# A nanobody against the helical face of TrkA

A glutamate projects from a helix of TrkA, a Trk system potassium uptake protein from Actinomycetota, with an arginine one turn away and a histidine next door. Around it lies the mostly helical site for this 122-residue nanobody. All structures here are models, and every effect on binding is a computed estimate that has not been tested experimentally.

Target sequence: MHVIIAGCGRVGSSLSLSLDRLGHSVVVVDKDSKAFEKLKSSFKGKKLRGFVFDRKTLEEAGIKDADAFAAVTSGDNSNIVSARVAREHYRVPTVVARIYDPRRAQVYQRLGIQTVATVRWTTDQTLRVLIPEEVPVEHTIENGEVVIMTMAAPPELVGKPALSFDEEGRRRVVALSRFGVPRVPDASLTVQEGDILHLSTERARASEVVKELKAAAGGTQ

Starting nanobody: QVQLVESGGGLVQPGGSLRLSCAASGFTSSLRYAGWYRQAPGKQRELVARFFGTDVTDYADSVKGRFTISGDNAKNTVYLQMNSLKPEDTAVYYCNAEDLKRIDGGKLAAYWGQGTQVTVSS

Folding the sequences together gives this model.
Amino acid sequence: MHVIIAGCGRVGSSLSLSLDRLGHSVVVVDKDSKAFEKLKSSFKGKKLRGFVFDRKTLEEAGIKDADAFAAVTSGDNSNIVSARVAREHYRVPTVVARIYDPRRAQVYQRLGIQTVATVRWTTDQTLRVLIPEEVPVEHTIENGEVVIMTMAAPPELVGKPALSFDEEGRRRVVALSRFGVPRVPDASLTVQEGDILHLSTERARASEVVKELKAAAGGTQ
Amino acid sequence: QVQLVESGGGLVQPGGSLRLSCAASGFTSSLRYAGWYRQAPGKQRELVARFFGTDVTDYADSVKGRFTISGDNAKNTVYLQMNSLKPEDTAVYYCNAEDLKRIDGGKLAAYWGQGTQVTVSS
Repeated sequence: MHVIIAGCGRVGSSLSLSLDRLGHSVVVVDKDSKAFEKLKSSFKGKKLRGFVFDRKTLEEAGIKDADAFAAVTSGDNSNIVSARVAREHYRVPTVVARIYDPRRAQVYQRLGIQTVATVRWTTDQTLRVLIPEEVPVEHTIENGEVVIMTMAAPPELVGKPALSFDEEGRRRVVALSRFGVPRVPDASLTVQEGDILHLSTERARASEVVKELKAAAGGTQ
Repeated sequence: QVQLVESGGGLVQPGGSLRLSCAASGFTSSLRYAGWYRQAPGKQRELVARFFGTDVTDYADSVKGRFTISGDNAKNTVYLQMNSLKPEDTAVYYCNAEDLKRIDGGKLAAYWGQGTQVTVSS
């Protein structure tokens, strides 16, 4: 693949090195030639000094024949502008932008620019550490309103079928991890002490699902 | 108050030139995504030229080589230089611009000017 990386900061240099190591054709663009020091001698791709918005710079980077474009500078506005140029003018098939503001990220996703929801992801990961029993979101599907959440199996659920916790149209046990080994449950899989449940549900219902599972386990008397 | 004000329209002979201006006020930042559209009587509004706040521009095929869009970030103004005008260019020309920092109802905040008439006839 021919990939253009706009910005050679911490993220851009890491992406460039990873793609280069995988054998892709990489051009990394930054206005500051000192930024390329992060790439070291191991990088075999092209370093191009210039502004990520400039027609000459983008065309010298090969944007007309690029398979992918990643806008990963520190600024949301810069990333939006360069990503829109890549997607709308040059019709690059895969365009990704790092956009810190989640409301703006959502809007540009509808315009065909994939976004990295860094703030939401960081928030979800931090909440998993701080209050693991309340909002344990592991993954967000399609940057949208369906999530995969992780929770320890309550002790009161030991001996019951894992799939008995499914509620059609609301939640589904997608995996059960035992001693660090994940399994896709079948009808015969019974919950054991220490199991970790992985559940799909709507984001708005994630706290409700946690409460329902705790209440079901605790409320059986 | 966000406003886009067009100027520079008028009557011109075939082969003539006009320069349209679109002055933006009340935007939170310089123009980064702006364009010119036109609507002839009985037709749908169509894109004429668009710029991304950079030297990258799009043009309708019917105006390529004759029209040039440009911007002046210091004046928050977008221009459309129209050369070699044809009777088919007769339309009301509208400026459109987005405010990159503003989201209205889950969509980009986009604004339209009032339009300026361009008439190409002998």

Numbering runs sequentially along each chain, without an antibody scheme. The glutamate is the target's E88. At the start it takes a hydrogen bond from binder Y33 and forms a salt bridge with binder R50, while binder F52 lies across target R84, V85, E88 and H89. The rest of CDR2 extends toward target F53 and R55, and CDR3 covers a second helical stretch, from target R104 to R110. Each step is made on the current lead, the best design so far, and compared with it.

## Around the target's E88

The first step is Y33D/R50N/D58N/K107D, and the predicted effect on binding is a large loss. The variant has no reliable placement on the target, so only the old contacts can guide us. Target E88 loses both polar partners, and one becomes a carboxylate that would probably repel it. Binder D58, which hydrogen bonds to target H89, changes too, as does K107, which has no consistent contact. The blame cannot be divided among them.

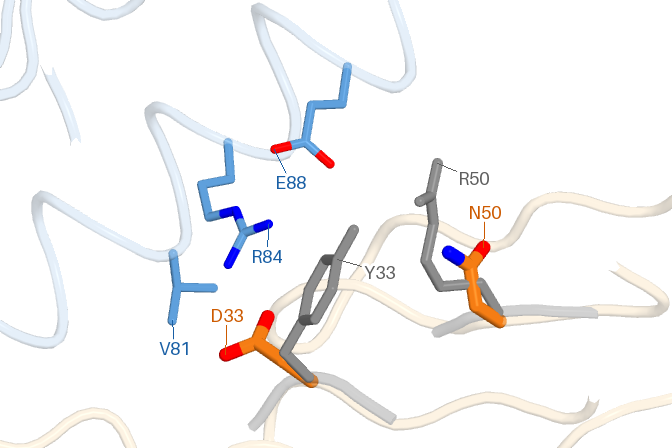
Y33D and R50N laid onto the earlier pose near target V81, R84 and E88, with old side chains gray, new ones orange and target residues blue. Only one of the repeated predictions is pictured each time, with dashes for its possible hydrogen bonds; the text follows the consensus of the predictions, so the two can differ.

Modelling places R50K/I103D far below the current lead, again without a dependable pose. Lysine keeps the charge of binder R50 but may not reproduce its geometry against target E88. Binder I103 rests on target R104 and V107, and an aspartate would be a poor substitute for that nonpolar contact. Either replacement could be responsible.

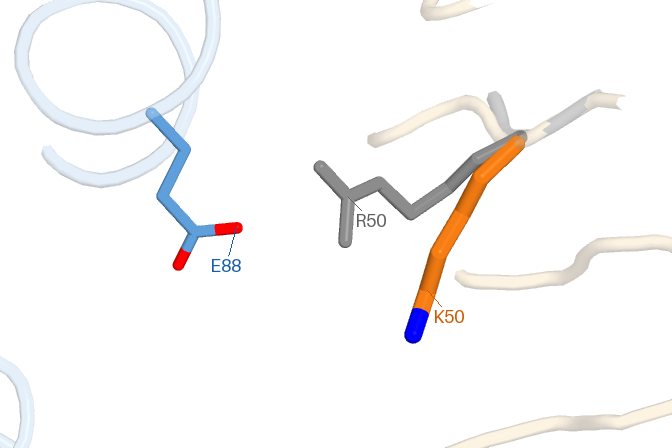
R50K laid onto the earlier pose, beside target E88.

After Y33F, the binder is predicted to hold the target more tightly than the current lead does. Removing the hydroxyl from this CDR1 residue costs the hydrogen bond to target E88, but the ring keeps R84 and adds I80 and V81. In this background the extra hydrophobic contact apparently outweighs the bond, and F33 is carried forward.

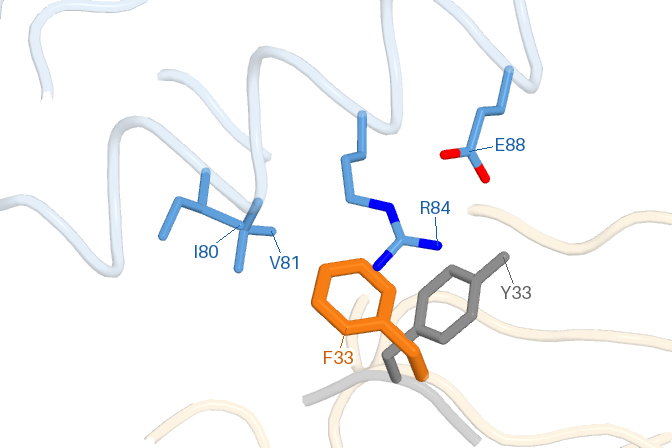
Y33F among target I80, V81, R84 and E88.

With F33W/F52Y/D55N/L108E, the nanobody is expected to bind much less readily. No trustworthy pose emerges. Both rings by the E88 helix grow, and binder D55, which hydrogen bonds to the backbone of target R55, loses its charge. In CDR3, a glutamate replaces the leucine that covers target V107, Y108 and L111. Crowding by tryptophan and charge on a hydrophobic patch are plausible causes, but neither is isolated.

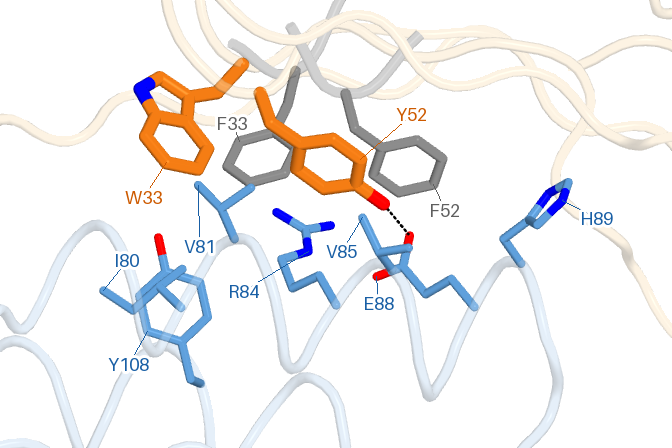
F52Y and F33W with target residues including V81, R84, V85, E88 and H89.

## CDR3 and the aromatic pair

I103W/K107M renders the binder less sticky toward the target in the prediction. Binder I103 fits against target R103, R104 and V107, whereas the tryptophan keeps only R104, suggesting that its bulk is the wrong shape here. Binder M107 grazes target V107 just as the lysine does. Elsewhere, binder T54 gains a hydrogen bond to target D54, but the binder's F33 and F52 lose target I80 and R84, respectively.

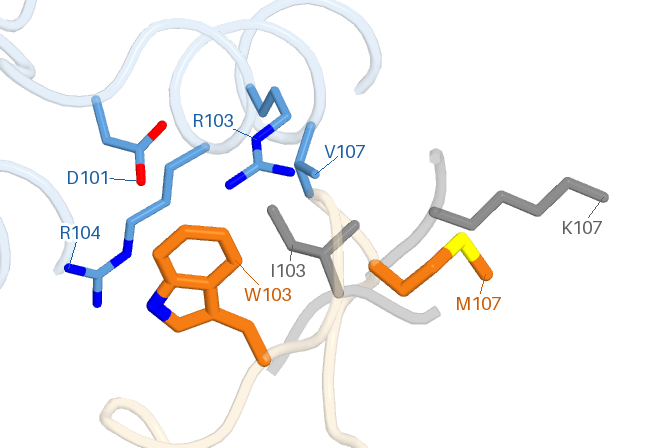
I103W and K107M facing target D101, R103, R104 and V107.

Once R32T/F33Y/F52Y/L100N is introduced, the nanobody becomes a tighter binder by prediction. Binder T32 settles against target V81, which the arginine only brushes. Y33 gives up target I80 and V81 and recovers its hydrogen bond to E88, while Y52 keeps target V85, E88 and H89 but leaves R84. Binder N100 drops the leucine's contacts with target N77 and I80, yet retains the backbone hydrogen bond to R104. A short, branched threonine plausibly suits the valine opposite, but the gain belongs to the set, and all four replacements enter the current lead.

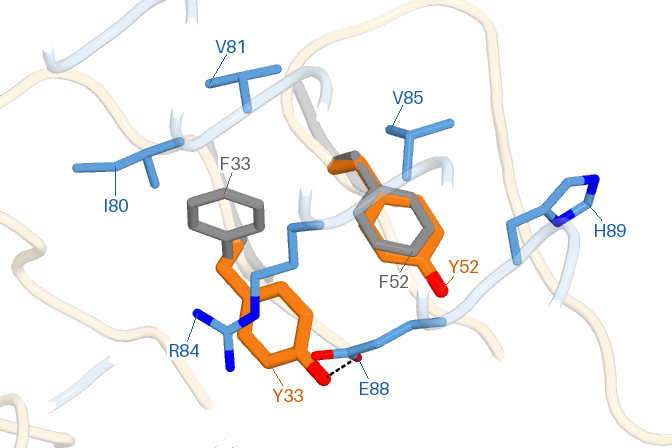
F52Y and F33Y against target I80, V81, R84, V85, E88 and H89.

## CDR1 and CDR2 over the target's V81 and F53

Next comes Y33F on this new background, and the computed verdict on binding is a loss. The phenylalanine again reaches target I80, V81 and R84 at the expense of E88, and now binder T32 also loses its contact with V81. The same replacement has therefore gone both ways. One reading is that phenylalanine helps when V81 is poorly covered, but once threonine lies there, the hydroxyl is worth more.

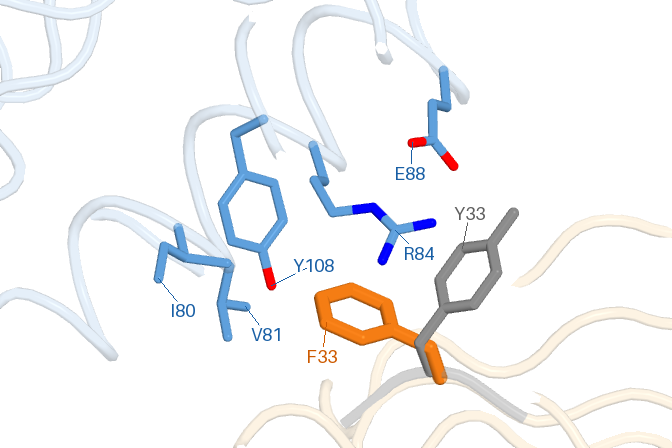
Y33F with target I80, V81, R84, E88 and Y108.

The calculation puts T32I/Y33F/T54S/K101D far below the current lead. Binder I32 still meets target V81, but F33 forfeits the bond to E88, and S54 exchanges packing against target F53 for a hydrogen bond to its backbone. Binder R50 also comes close to the like-charged target R84. There are new attractions, a salt bridge from binder D101 to target R104 and a hydrogen bond from binder N100 to target Y108, but they evidently do not compensate.

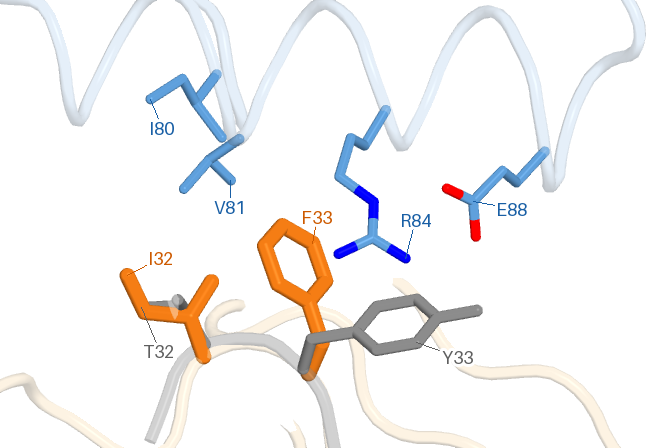
Y33F and T32I beside target I80, V81, R84 and E88.

After Y33D/Y52I/T54Y/V56I, the predicted hold on the target is far looser, and the binder cannot be placed with confidence. Both rings around target E88 are gone, one replaced by an acid. Meanwhile, larger side chains replace binder T54, on target F53, and binder V56, nestled among target R55, V85, H89 and Y90. Lost packing, repulsion and crowding could all contribute.

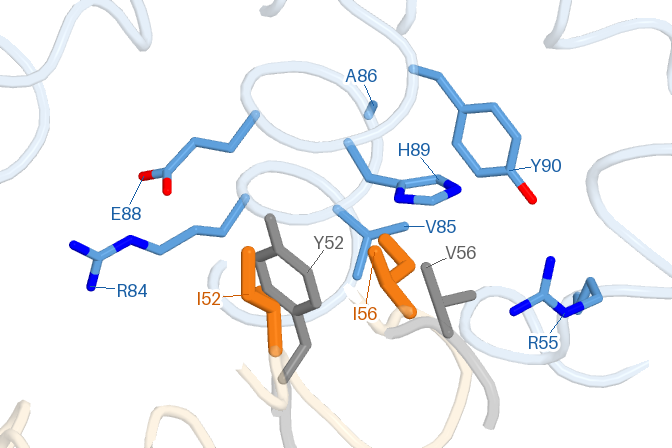
V56I and Y52I laid onto the earlier pose, near target residues including R55, V85, E88, H89 and Y90.

Carrying T54Y alone, the nanobody is expected to bind much less readily. The tyrosine keeps the threonine's contact with target F53 and adds V81, so the contacts do not explain the loss. This CDR2 position may simply accommodate a large ring poorly.

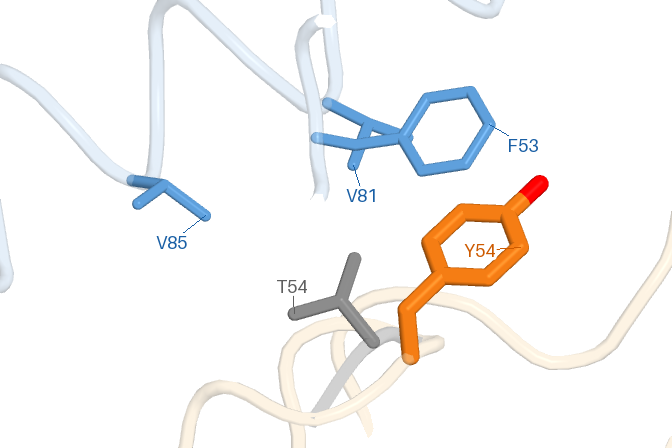
T54Y next to target F53, V81 and V85.

Y33L leaves the modelled binder less sticky toward the target. Leucine only skims target R84 and E88, where tyrosine lies against both and donates a hydrogen bond, and binder T32 again loses target V81. Hydrophobicity alone seems insufficient: this background appears to want the ring's reach and its polar tip.

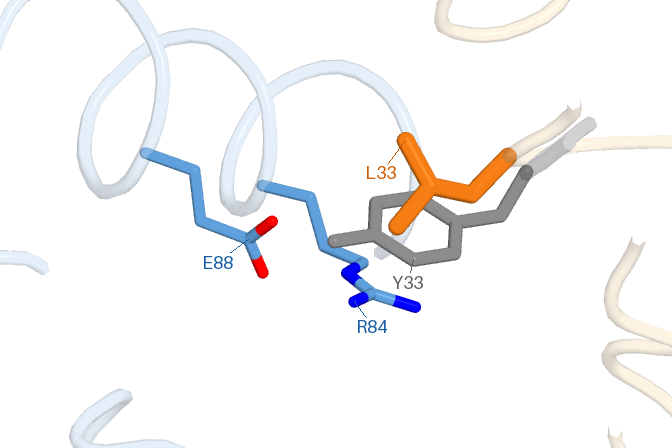
Y33L opposite target R84 and E88.

## The rim by the target's N77 and R104

With T32W/K101E in place, the nanobody becomes a weaker binder in the calculation. Binder K101 only brushes target N77 and R104, and the glutamate makes closer contact with N77, including a hydrogen bond. Binder W32, however, has no consistent partner, so the threonine's fit against target V81 is lost. That may outweigh the new bond, although the two replacements are not separated.

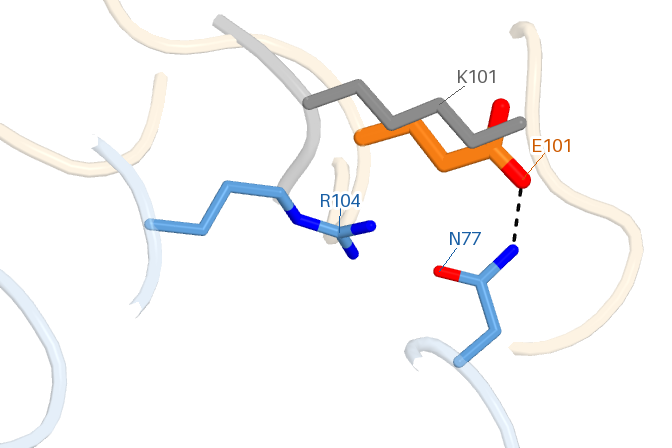
K101E near target N77 and R104.

For T57H/K101R, the predicted effect on binding is a gain, and both replacements join the current lead. The contacts offer little explanation. In CDR2, T57 lightly touches target R55 and H89, and the histidine grazes only H89. In CDR3, R101 sits near target R104, a pairing of like charges that would ordinarily look unfavorable. Neither replacement can take the credit alone.

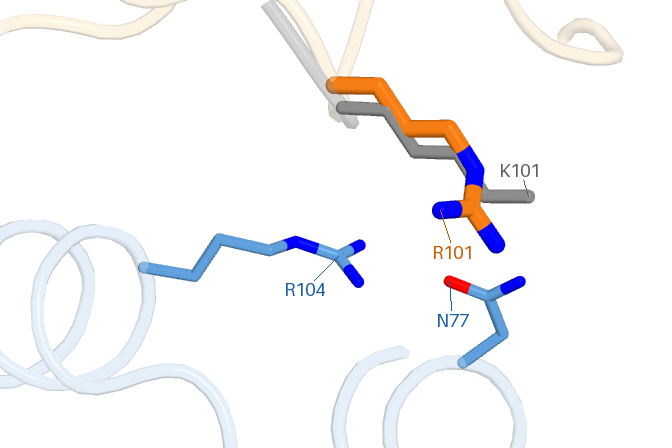
K101R near target N77 and R104.

## CDR2 between the target's R55 and H89

Modelling ranks Y33T/Y52T/D55E/V56E far below the current lead and finds no convincing pose. Threonines are probably too short to replace the tyrosines around target E88. Lengthening binder D55 may disturb its bond to the backbone of target R55, and V56E puts a charge where valine fits against target R55, V85, H89 and Y90. Any of these could matter.

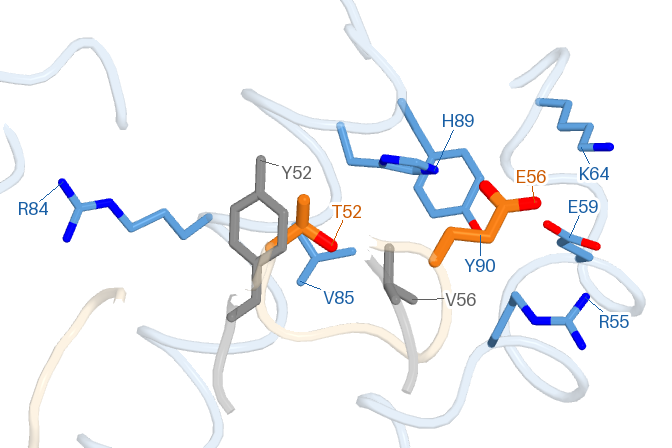
Y52T and V56E laid onto the earlier pose, near target residues including R55, R84, V85, H89 and Y90.

## The whole interface

The best design overall is the lead produced by T57H/K101R. It differs from the start by R32T/F52Y/T57H/L100N/K101R, with position 33 back at its original tyrosine. It is predicted to bind far better than the start, and its interface is modelled with confidence.

Final sequence: QVQLVESGGGLVQPGGSLRLSCAASGFTSSLTYAGWYRQAPGKQRELVARFYGTDVHDYADSVKGRFTISGDNAKNTVYLQMNSLKPEDTAVYYCNAEDNRRIDGGKLAAYWGQGTQVTVSS

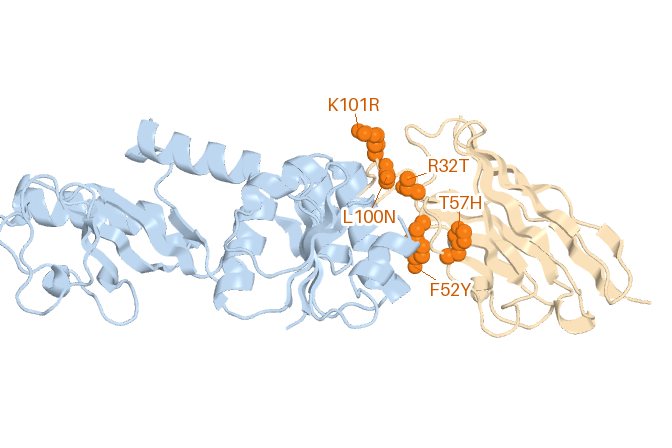
The whole final complex, with the target pale blue, the binder pale orange and the side chains that differ from the start as orange spheres.

The predictions favor aromatic rings at binder positions 33 and 52 around target E88. The best arrangement has two tyrosines, with Y33 donating a hydrogen bond and a compact T32 covering target V81. Phenylalanine at 33 is preferred only in the starting background. In CDR2, the favored design keeps a small T54 on target F53, D55 at the backbone of target R55, V56 against target V85 and Y90, and D58 bonded to target H89.

In CDR3, it pairs E98 with target R84, uses the backbones of N100 and G106 to bond to target R104 and R110, and lays the aliphatic I103 and L108 around target V107. Binder H57 and R101 are favored together, for no clear structural reason.

The clearest things to avoid are tyrosine at binder position 54 and leucine at 33, each tested alone. On the weaker evidence of combined replacements, the predictions also disfavor acids at 33, 56, 103 and 108, tryptophan at 32, 33 and 103, and giving up either R50 or the ring at 52.